# Fitting a nanobody to a bacterial DUF3574 protein

A phenylalanine, set in a helix among acidic side chains, is the most distinctive residue of the site considered here on a bacterial DUF3574 domain-containing protein. The binder is a nanobody with three recognition loops, CDR1, CDR2 and CDR3.

Target sequence: MPSIAKQYEIYLPILYNDGTEIETGKFDTIEQELVEQFGGVTAMQRQFPLKGMWKGERQTYLDKIVVFTVVDFRGSVGQDFFTHYKEELKQRFQQEEILITAHDLTVI

Starting nanobody: QVQLVESGGGLVQPGGRLRLSCAASGFTYGNPYRQWYRQSPGTERELVAAIFSSGSTTDYGDSVKGRFTISRDNAKTTVYLEMNSLKPEDTATYYCSAWKANNQYWGRGTQVTVSS

Backbone model:
Amino acid sequence: MPSIAKQYEIYLPILYNDGTEIETGKFDTIEQELVEQFGGVTAMQRQFPLKGMWKGERQTYLDKIVVFTVVDFRGSVGQDFFTHYKEELKQRFQQEEILITAHDLTVI
Amino acid sequence: QVQLVESGGGLVQPGGRLRLSCAASGFTYGNPYRQWYRQSPGTERELVAAIFSSGSTTDYGDSVKGRFTISRDNAKTTVYLEMNSLKPEDTATYYCSAWKANNQYWGRGTQVTVSS
């Protein structure tokens, strides 16, 4: 029978807000933490153009990001972990916001 | 082999204090997220406190905020729970917990009893 799981994606910048590079060791640590927590992780560096309006100003930038993907085969516990992990990552990456998405999966 | 061993429980009067310890072994890549839970007979286990590998990102159950403090010593792979201003409602078996490869592991638990 297929089982239900959740896939989480964590979107992280490669630069601090002042434009300096974020230490590669921080990404290595995240990979290690997610492998320990979930048994596996996929990491992908993507170029992610962002567009937006701020007080009537159009804002566009091309940025490289790292996306970590994990699957929570239990379907129920990862949400609590990622709620707290988001706050931890905001501190580590000096960001006011960190995007984490969750998707329901059926595992064949 | 993952092992979690709690210690430090006991009998204490209301307003008293205790310090619980949880020693861990069997983790390969460090253990980023450690927790304390508690359970009274007839109830579900509830989260008491959680701590991340940095030691600075923590969370607490509403009923223990301001009274309990979680901390960790990564060199010893040990997590602590300082419990102050203990109340009869804190009476429970306290379990430490950690996750490895999508499985949650528990210690045997340590009994805390708050009674006059």
């Amino acid at each position: 029978m297929p089982s239900i799981a959740k896939q989480y994606e964590i979107y992280l910048p490669i630069l601090y807000n002042d434009g300096t590079e974020i230490e590669t060791g921080k990404f290595d640590t995240i990979e290690q933490e997610l492998v320990e927590q979930f048994g596996g992780v996929t990491a992908m560096q993507r170029q992610f153009p962002l567009k937006g309006m701020w007080k009537g100003e159009r804002q566009t930038y091309l940025d490289k990001i790292v996306v970590f993907t994990v699957v929570d085969f239990r379907g129920s516990v990862g949400q609590d972990f990622f709620t707290h992990y988001k706050e931890e990552l905001k501190q580590r990456f000096q960001q006011e916001e960190i995007l984490i998405t969750a998707h329901d999966l059926t595992v064949i | 082999q993952v092992q979690l061993v709690e210690s430090g429980g006991g009998l204490v009067q209301p307003g008293g204090r205790l310090r619980l310890s949880c020693a861990a072994s069997g983790f390969t890549y460090g253990n980023p997220y450690r927790q304390w839970y508690r359970q009274s007979p007839g109830t579900e286990r509830e989260l008491v406190a959680a701590i991340f590998s940095s030691g600075s990102t923590t969370d607490y159950g509403d009923s223990v905020k301001g009274r309990f403090t979680i901390s960790r010593d990564n060199a010893k792979t040990t997590v602590y729970l300082e419990m102050n201003s203990l109340k009869p409602e804190d009476t429970a078996t306290y379990y430490c917990s950690a996750w490895k490869a999508n499985n949650q592991y528990w210690g045997r638990g340590t009994q805390v009893t708050v009674s006059s």

All structures here are predicted, and every outcome comes from scoring their interfaces, not from measurement. Numbering is sequential along each chain and follows no antibody scheme. Each mutant is made from the best design so far and compared with it.

## The CDR2 and CDR3 loops

The first mutant carries S54L and D59S in CDR2, and it is inferior to the starting nanobody by the score. It adds a hydrophobic side chain and removes a negative charge. Neither design can be placed reliably on the target, so contacts cannot explain the difference. The starting sequence stays.

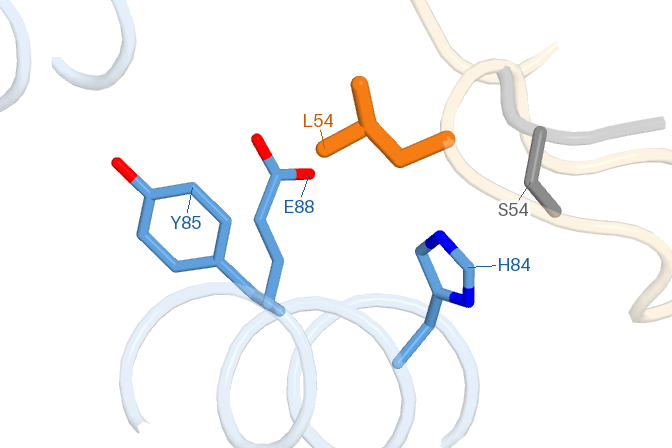
S54L near target His84, Tyr85 and Glu88, with the old binder laid onto the new pose; in close-ups the old side chain is gray, the new one orange and target residues blue. The close-ups each come from a single predicted structure, whose polar contacts are dashed; only those that persist from model to model count as bonds in the text.

With S53T in CDR2 and W99Y in CDR3, computed binding goes up. The model now has a defined pose, in which binder Thr53 hydrogen-bonds to target Glu33 and binder Tyr99 rests against target Gln37 and Val77. Threonine keeps a hydroxyl while restricting its motion, and tyrosine offers a smaller aromatic surface than tryptophan. Either could be responsible, and both are carried forward.

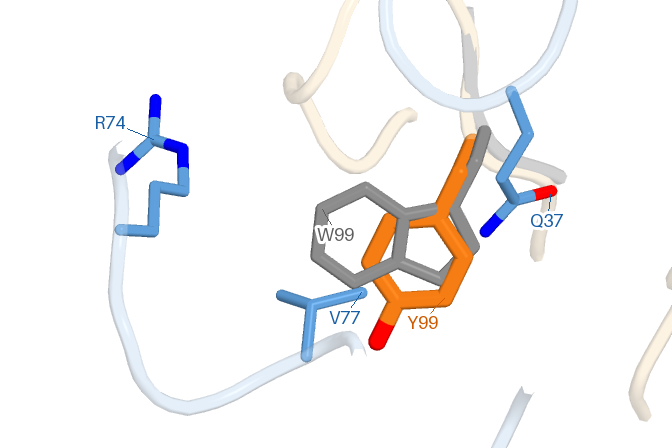
W99Y beside target Gln37, Arg74 and Val77.

Pairing F52S in CDR2 with Y99N in CDR3 is computed to be strongly unfavorable. In the best design so far, binder Phe52 nestles against target Phe81, His84 and Tyr85, while binder Tyr99 covers target Gln37 and Val77. The mutant has no dependable pose, probably because small polar groups cannot replace the packing of one or both rings.

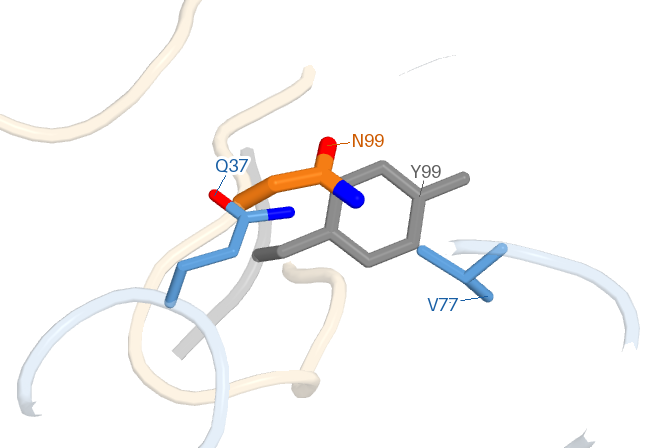
Y99N near target Gln37 and Val77, with the mutant laid onto the earlier design's pose.

The CDR3 mutant with K100R and N103Q is far inferior by the score. Binder Lys100 only grazes target Glu36 and Gln37, whereas binder Asn103 hydrogen-bonds to target Arg74. Both substitutions conserve chemical character, yet the pose becomes uncertain. The longer amide may misplace that bond, or arginine may be too bulky.

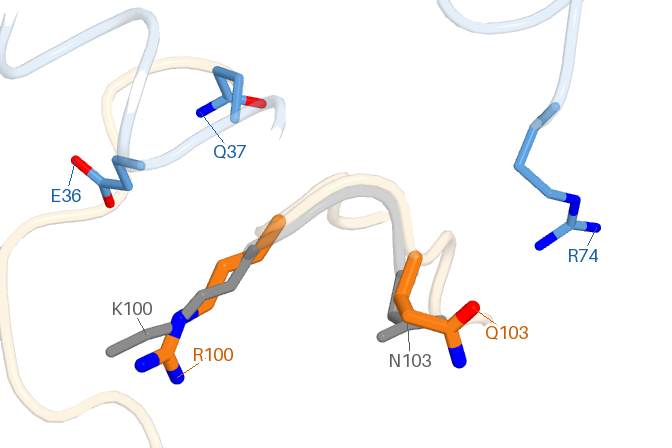
K100R and N103Q with target Glu36, Gln37 and Arg74.

## CDR1 and CDR2 along the target helices

Computed binding goes down when T28W in CDR1 is combined with T57D in CDR2. Binder Thr28 hydrogen-bonds to target Glu36 through both backbone and side chain, and binder Thr57 bonds to target Glu88. The mutant cannot be positioned with confidence. Repulsion between the new aspartate and target Glu88 is a plausible cause, though the large tryptophan may also contribute.

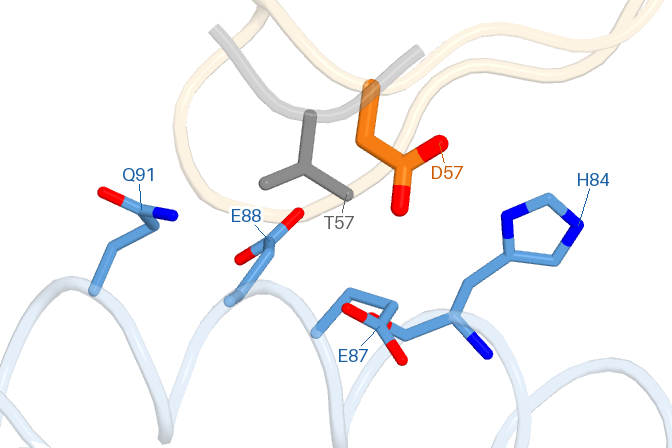
T57D near target His84, Glu87, Glu88 and Gln91.

The single CDR2 substitution F52V is computed to be highly unfavorable. The ring that meets target Phe81, His84 and Tyr85 is gone, and no clear pose remains. Valine is hydrophobic too, which suggests that this aromatic cluster calls for the reach and flat face of a ring.

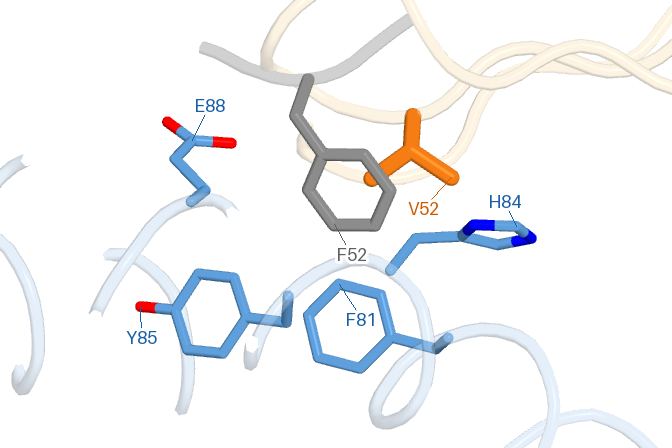
F52V with target Phe81, His84, Tyr85 and Glu88.

With P32R in CDR1, computed binding goes down sharply. Binder Pro32 fits against target Glu33, Glu36 and Phe81, but the arginine mutant has no settled placement. The glutamates might seem to invite a positive charge, yet the compact shape and constrained backbone of proline appear to matter more.

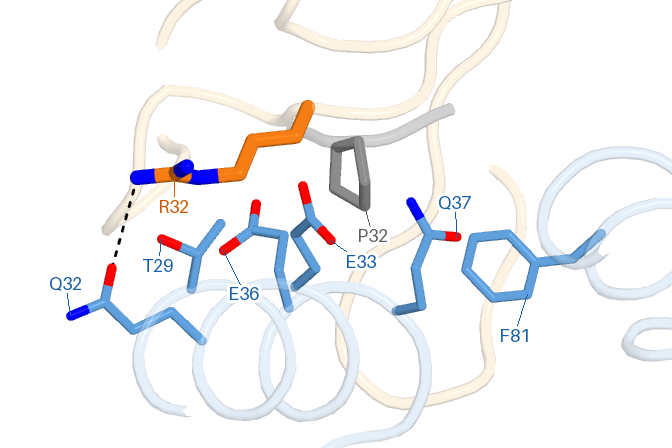
P32R among target Thr29, Gln32, Glu33, Glu36, Gln37 and Phe81.

T28I, also in CDR1, leaves computed binding about unchanged. Isoleucine loses the side-chain hydrogen bond to target Glu36 but keeps the backbone one. Binder Tyr29 gains packing against target Gln32 and Val35 and a backbone bond to target Glu36. Meanwhile binder Asn31 loses its bond to that glutamate, and binder Asn102 loses bonds to the target backbone at Phe38 and Val71. These shifts may cancel out, and the binder keeps Thr28.

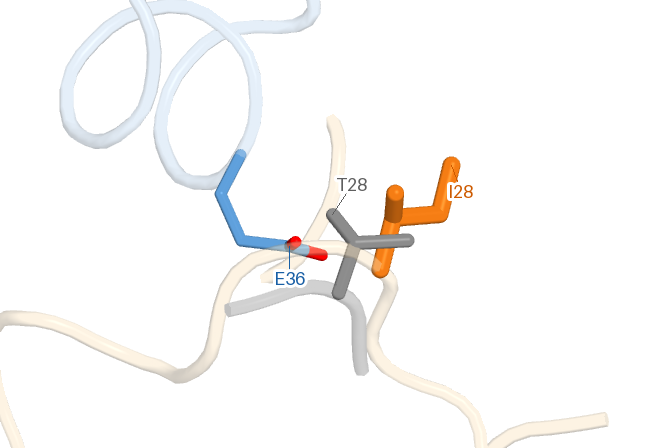
T28I beside target Glu36.

The CDR2 mutant T57V is superior by the score. Exchanging a hydroxyl for a methyl replaces the hydrogen bond to target Glu88 with packing against target His84, Glu87 and Glu88. Elsewhere, binder Asn102 loses its bonds to the target backbone at Phe38 and Val71 and its packing against target Asp72. Glutamates have nonpolar stems beneath their charged tips, which may explain why valine suits a place where the aspartate-bearing mutant fares poorly. T57V is carried forward.

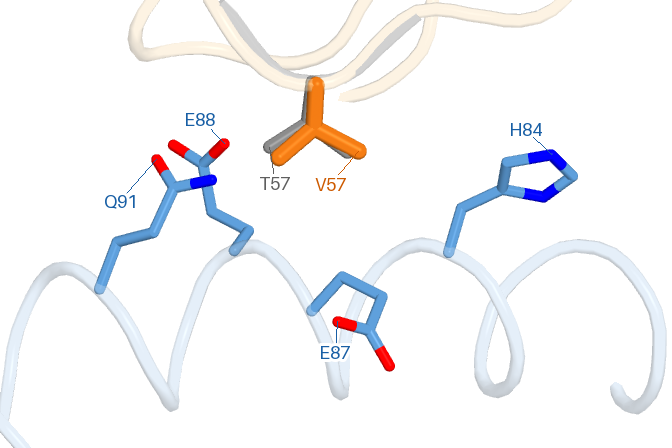
T57V with target His84, Glu87, Glu88 and Gln91.

## Target Phe81 and the flanking glutamates

Y33R in CDR1 is computed to be very unfavorable. Binder Tyr33 lies against target Phe81, and with arginine in its place the pose is unresolved. Losing the contact between the rings may unsettle the loop in this sequence context.

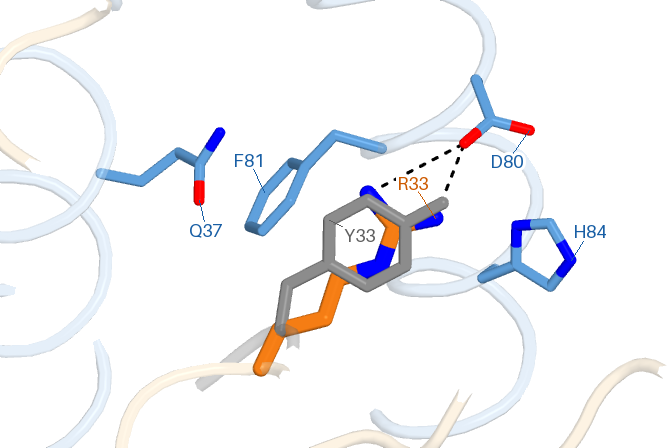
Y33R near target Gln37, Asp80, Phe81 and His84.

Combining S54G and D59S in CDR2 sends computed binding steeply down. Binder Ser54 holds target Glu88 through backbone and side-chain hydrogen bonds, while binder Asp59 touches and hydrogen-bonds to target His84. The mutant lacks a reliable pose. Glycine removes a hydroxyl and may loosen the loop, but D59S is present in both mutants at position 54, so the effects cannot be separated.

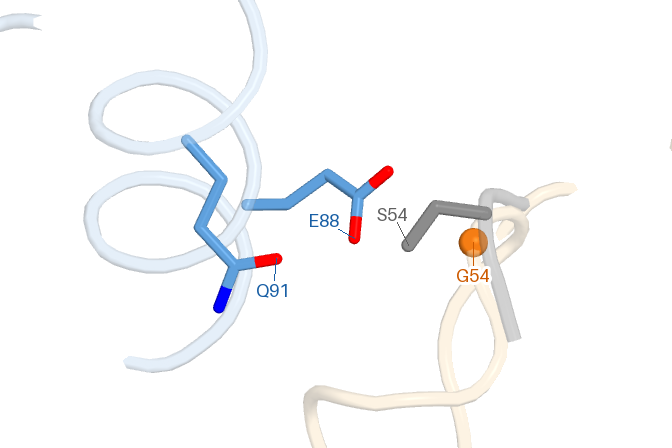
S54G beside target Glu88 and Gln91.

By the score, the CDR1 mutant N31R is greatly inferior. Binder Asn31 makes only glancing contact with target Glu36, yet arginine leaves the nanobody without a clear placement. So light a contact does not explain so large an effect.

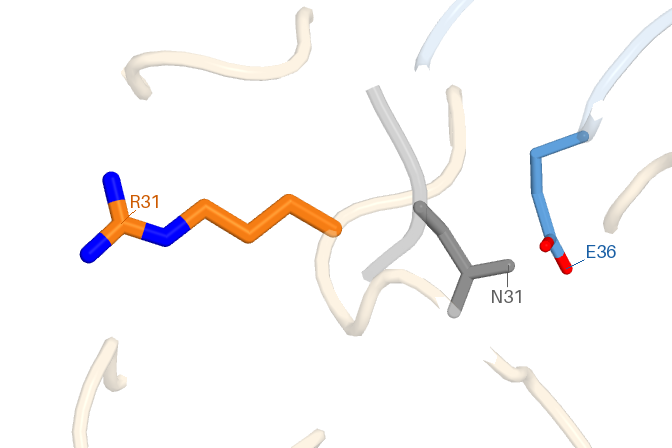
N31R beside target Glu36.

P32Y in CDR1 together with K100T in CDR3 is computed to be strongly unfavorable. The mutant gives up the proline that meets target Glu33, Glu36 and Phe81, as well as the lysine that brushes target Glu36 and Gln37, and its pose is uncertain. The result agrees with P32R in suggesting little room for bulk, although losing a positive charge near an acidic surface could also count.

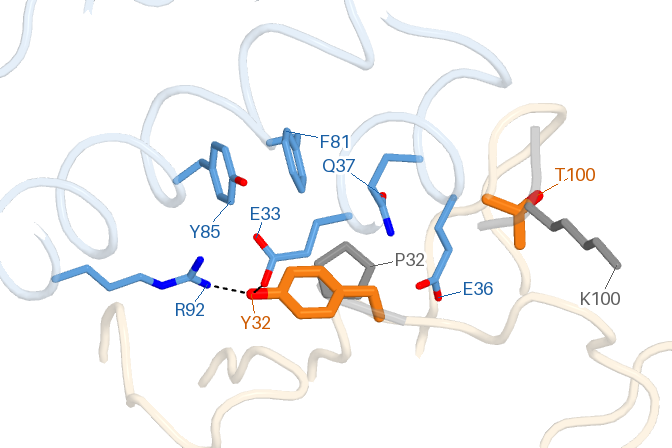
P32Y and K100T with target Glu33, Glu36, Gln37, Phe81, Tyr85 and Arg92.

## The target's Arg74 loop and the adjoining helix

When CDR3 receives N102I and N103D, computed binding goes far down. Binder Asn102 pairs backbone to backbone with target Gln37, lies against target Phe38 and Arg74, and hydrogen-bonds to target Asp72 and, through its backbone, to Arg74. Binder Asn103 bonds to the same arginine. No trustworthy pose survives the substitutions. Aspartate could in principle pair with the arginine, but it may be repelled by target Asp72, and the isoleucine side chain cannot hydrogen-bond.

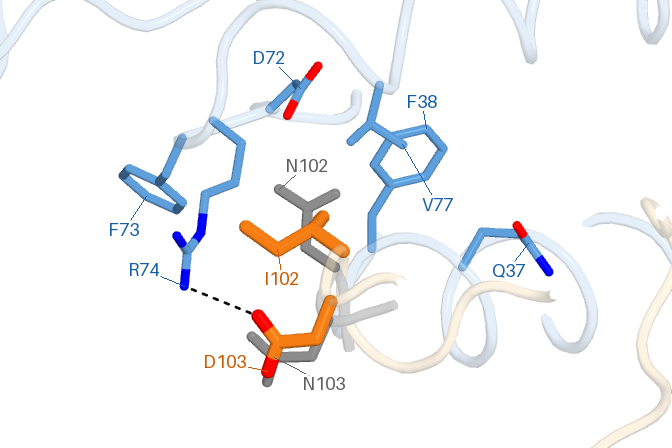
N102I and N103D with target Gln37, Phe38, Asp72, Phe73, Arg74 and Val77.

When CDR1 receives G30S and Y33R, computed binding goes up greatly. Binder Arg33 keeps the contact that tyrosine makes with target Phe81 and adds a salt bridge to target Asp80. Binder Ser30 just reaches target Glu33 and Glu36, where glycine skims only Glu36, and binder Pro32 gains contact with target Gln37. Binder Asp59 loses its hydrogen bond to target His84 and sits near the like charge of target Asp80.

Y33R alone has the opposite outcome on the same parent, so the arginine depends on Ser30. The serine's faint contacts do not explain this; it may restrict the loop to a shape that presents the arginine well. G30S is not tested alone, and both substitutions are carried forward.

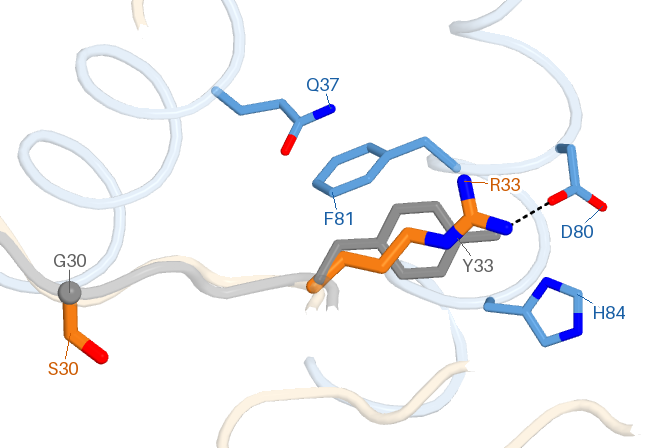
Y33R and G30S with target Gln37, Asp80, Phe81 and His84.

The CDR2 mutant T58S is far inferior by the score. Binder Thr58 has only marginal contact with target His84, yet removing one methyl group leaves the pose undefined. The contacts offer no explanation, though the branched side chain may support the local backbone.

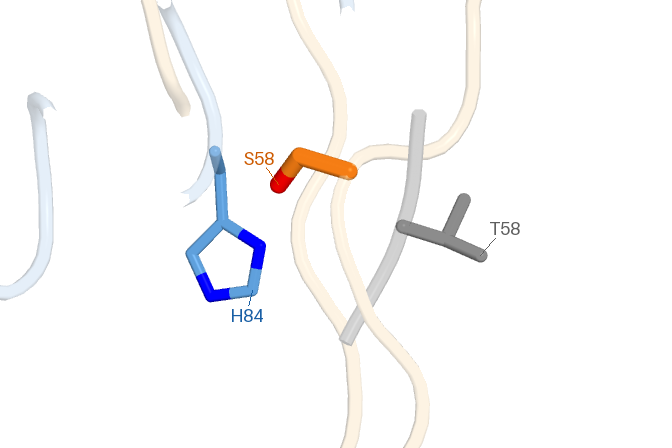
T58S beside target His84.

## The interface as a whole

The best design overall carries G30S, Y33R, S53T, T57V and W99Y. It is far superior to the starting nanobody by the score, and its interface is predicted with moderate confidence.

Final nanobody: QVQLVESGGGLVQPGGRLRLSCAASGFTYSNPRRQWYRQSPGTERELVAAIFTSGSVTDYGDSVKGRFTISRDNAKTTVYLEMNSLKPEDTATYYCSAYKANNQYWGRGTQVTVSS

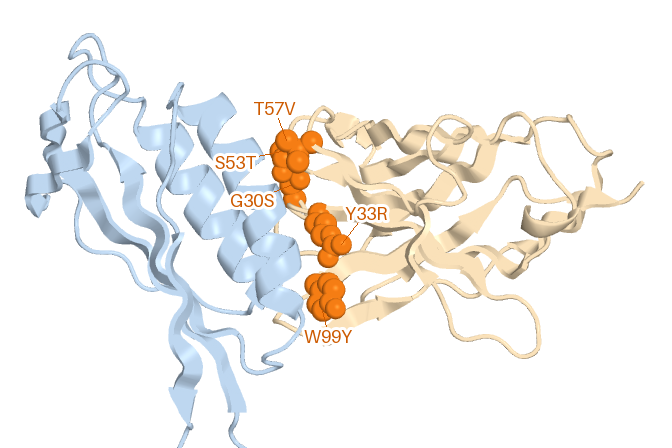
The final complex, with the target pale blue, the binder pale orange and side chains that differ from the start as orange spheres.

The predictions favor a binder that surrounds target Phe81 with an aromatic ring at position 52, a compact proline at 32 and an arginine at 33 that also reaches target Asp80, provided serine occupies 30. Along the same helix they favor a small, branched hydrophobic residue at 57. The preferred model also has hydroxyls at binder positions 53 and 54, the first bonding to target Glu33 and Arg92 and the second to target Glu88.

Target Glu36 is held by the backbone of binder residues 28, 29 and 101, and position 28 accepts threonine or isoleucine. In CDR3 the favored arrangement is tyrosine at 99, against target Gln37 and Val77, with short amides at 102 and 103 beside target Arg74.

The predictions disfavor a small side chain at binder position 52, arginine at 31 or 32, and serine at 58. Paired substitutions argue less directly against aspartate at 57 and against disturbing 54, 59, 100, 102 or 103. Although the site is acidic, added positive charge is favored only in a particular position and loop context.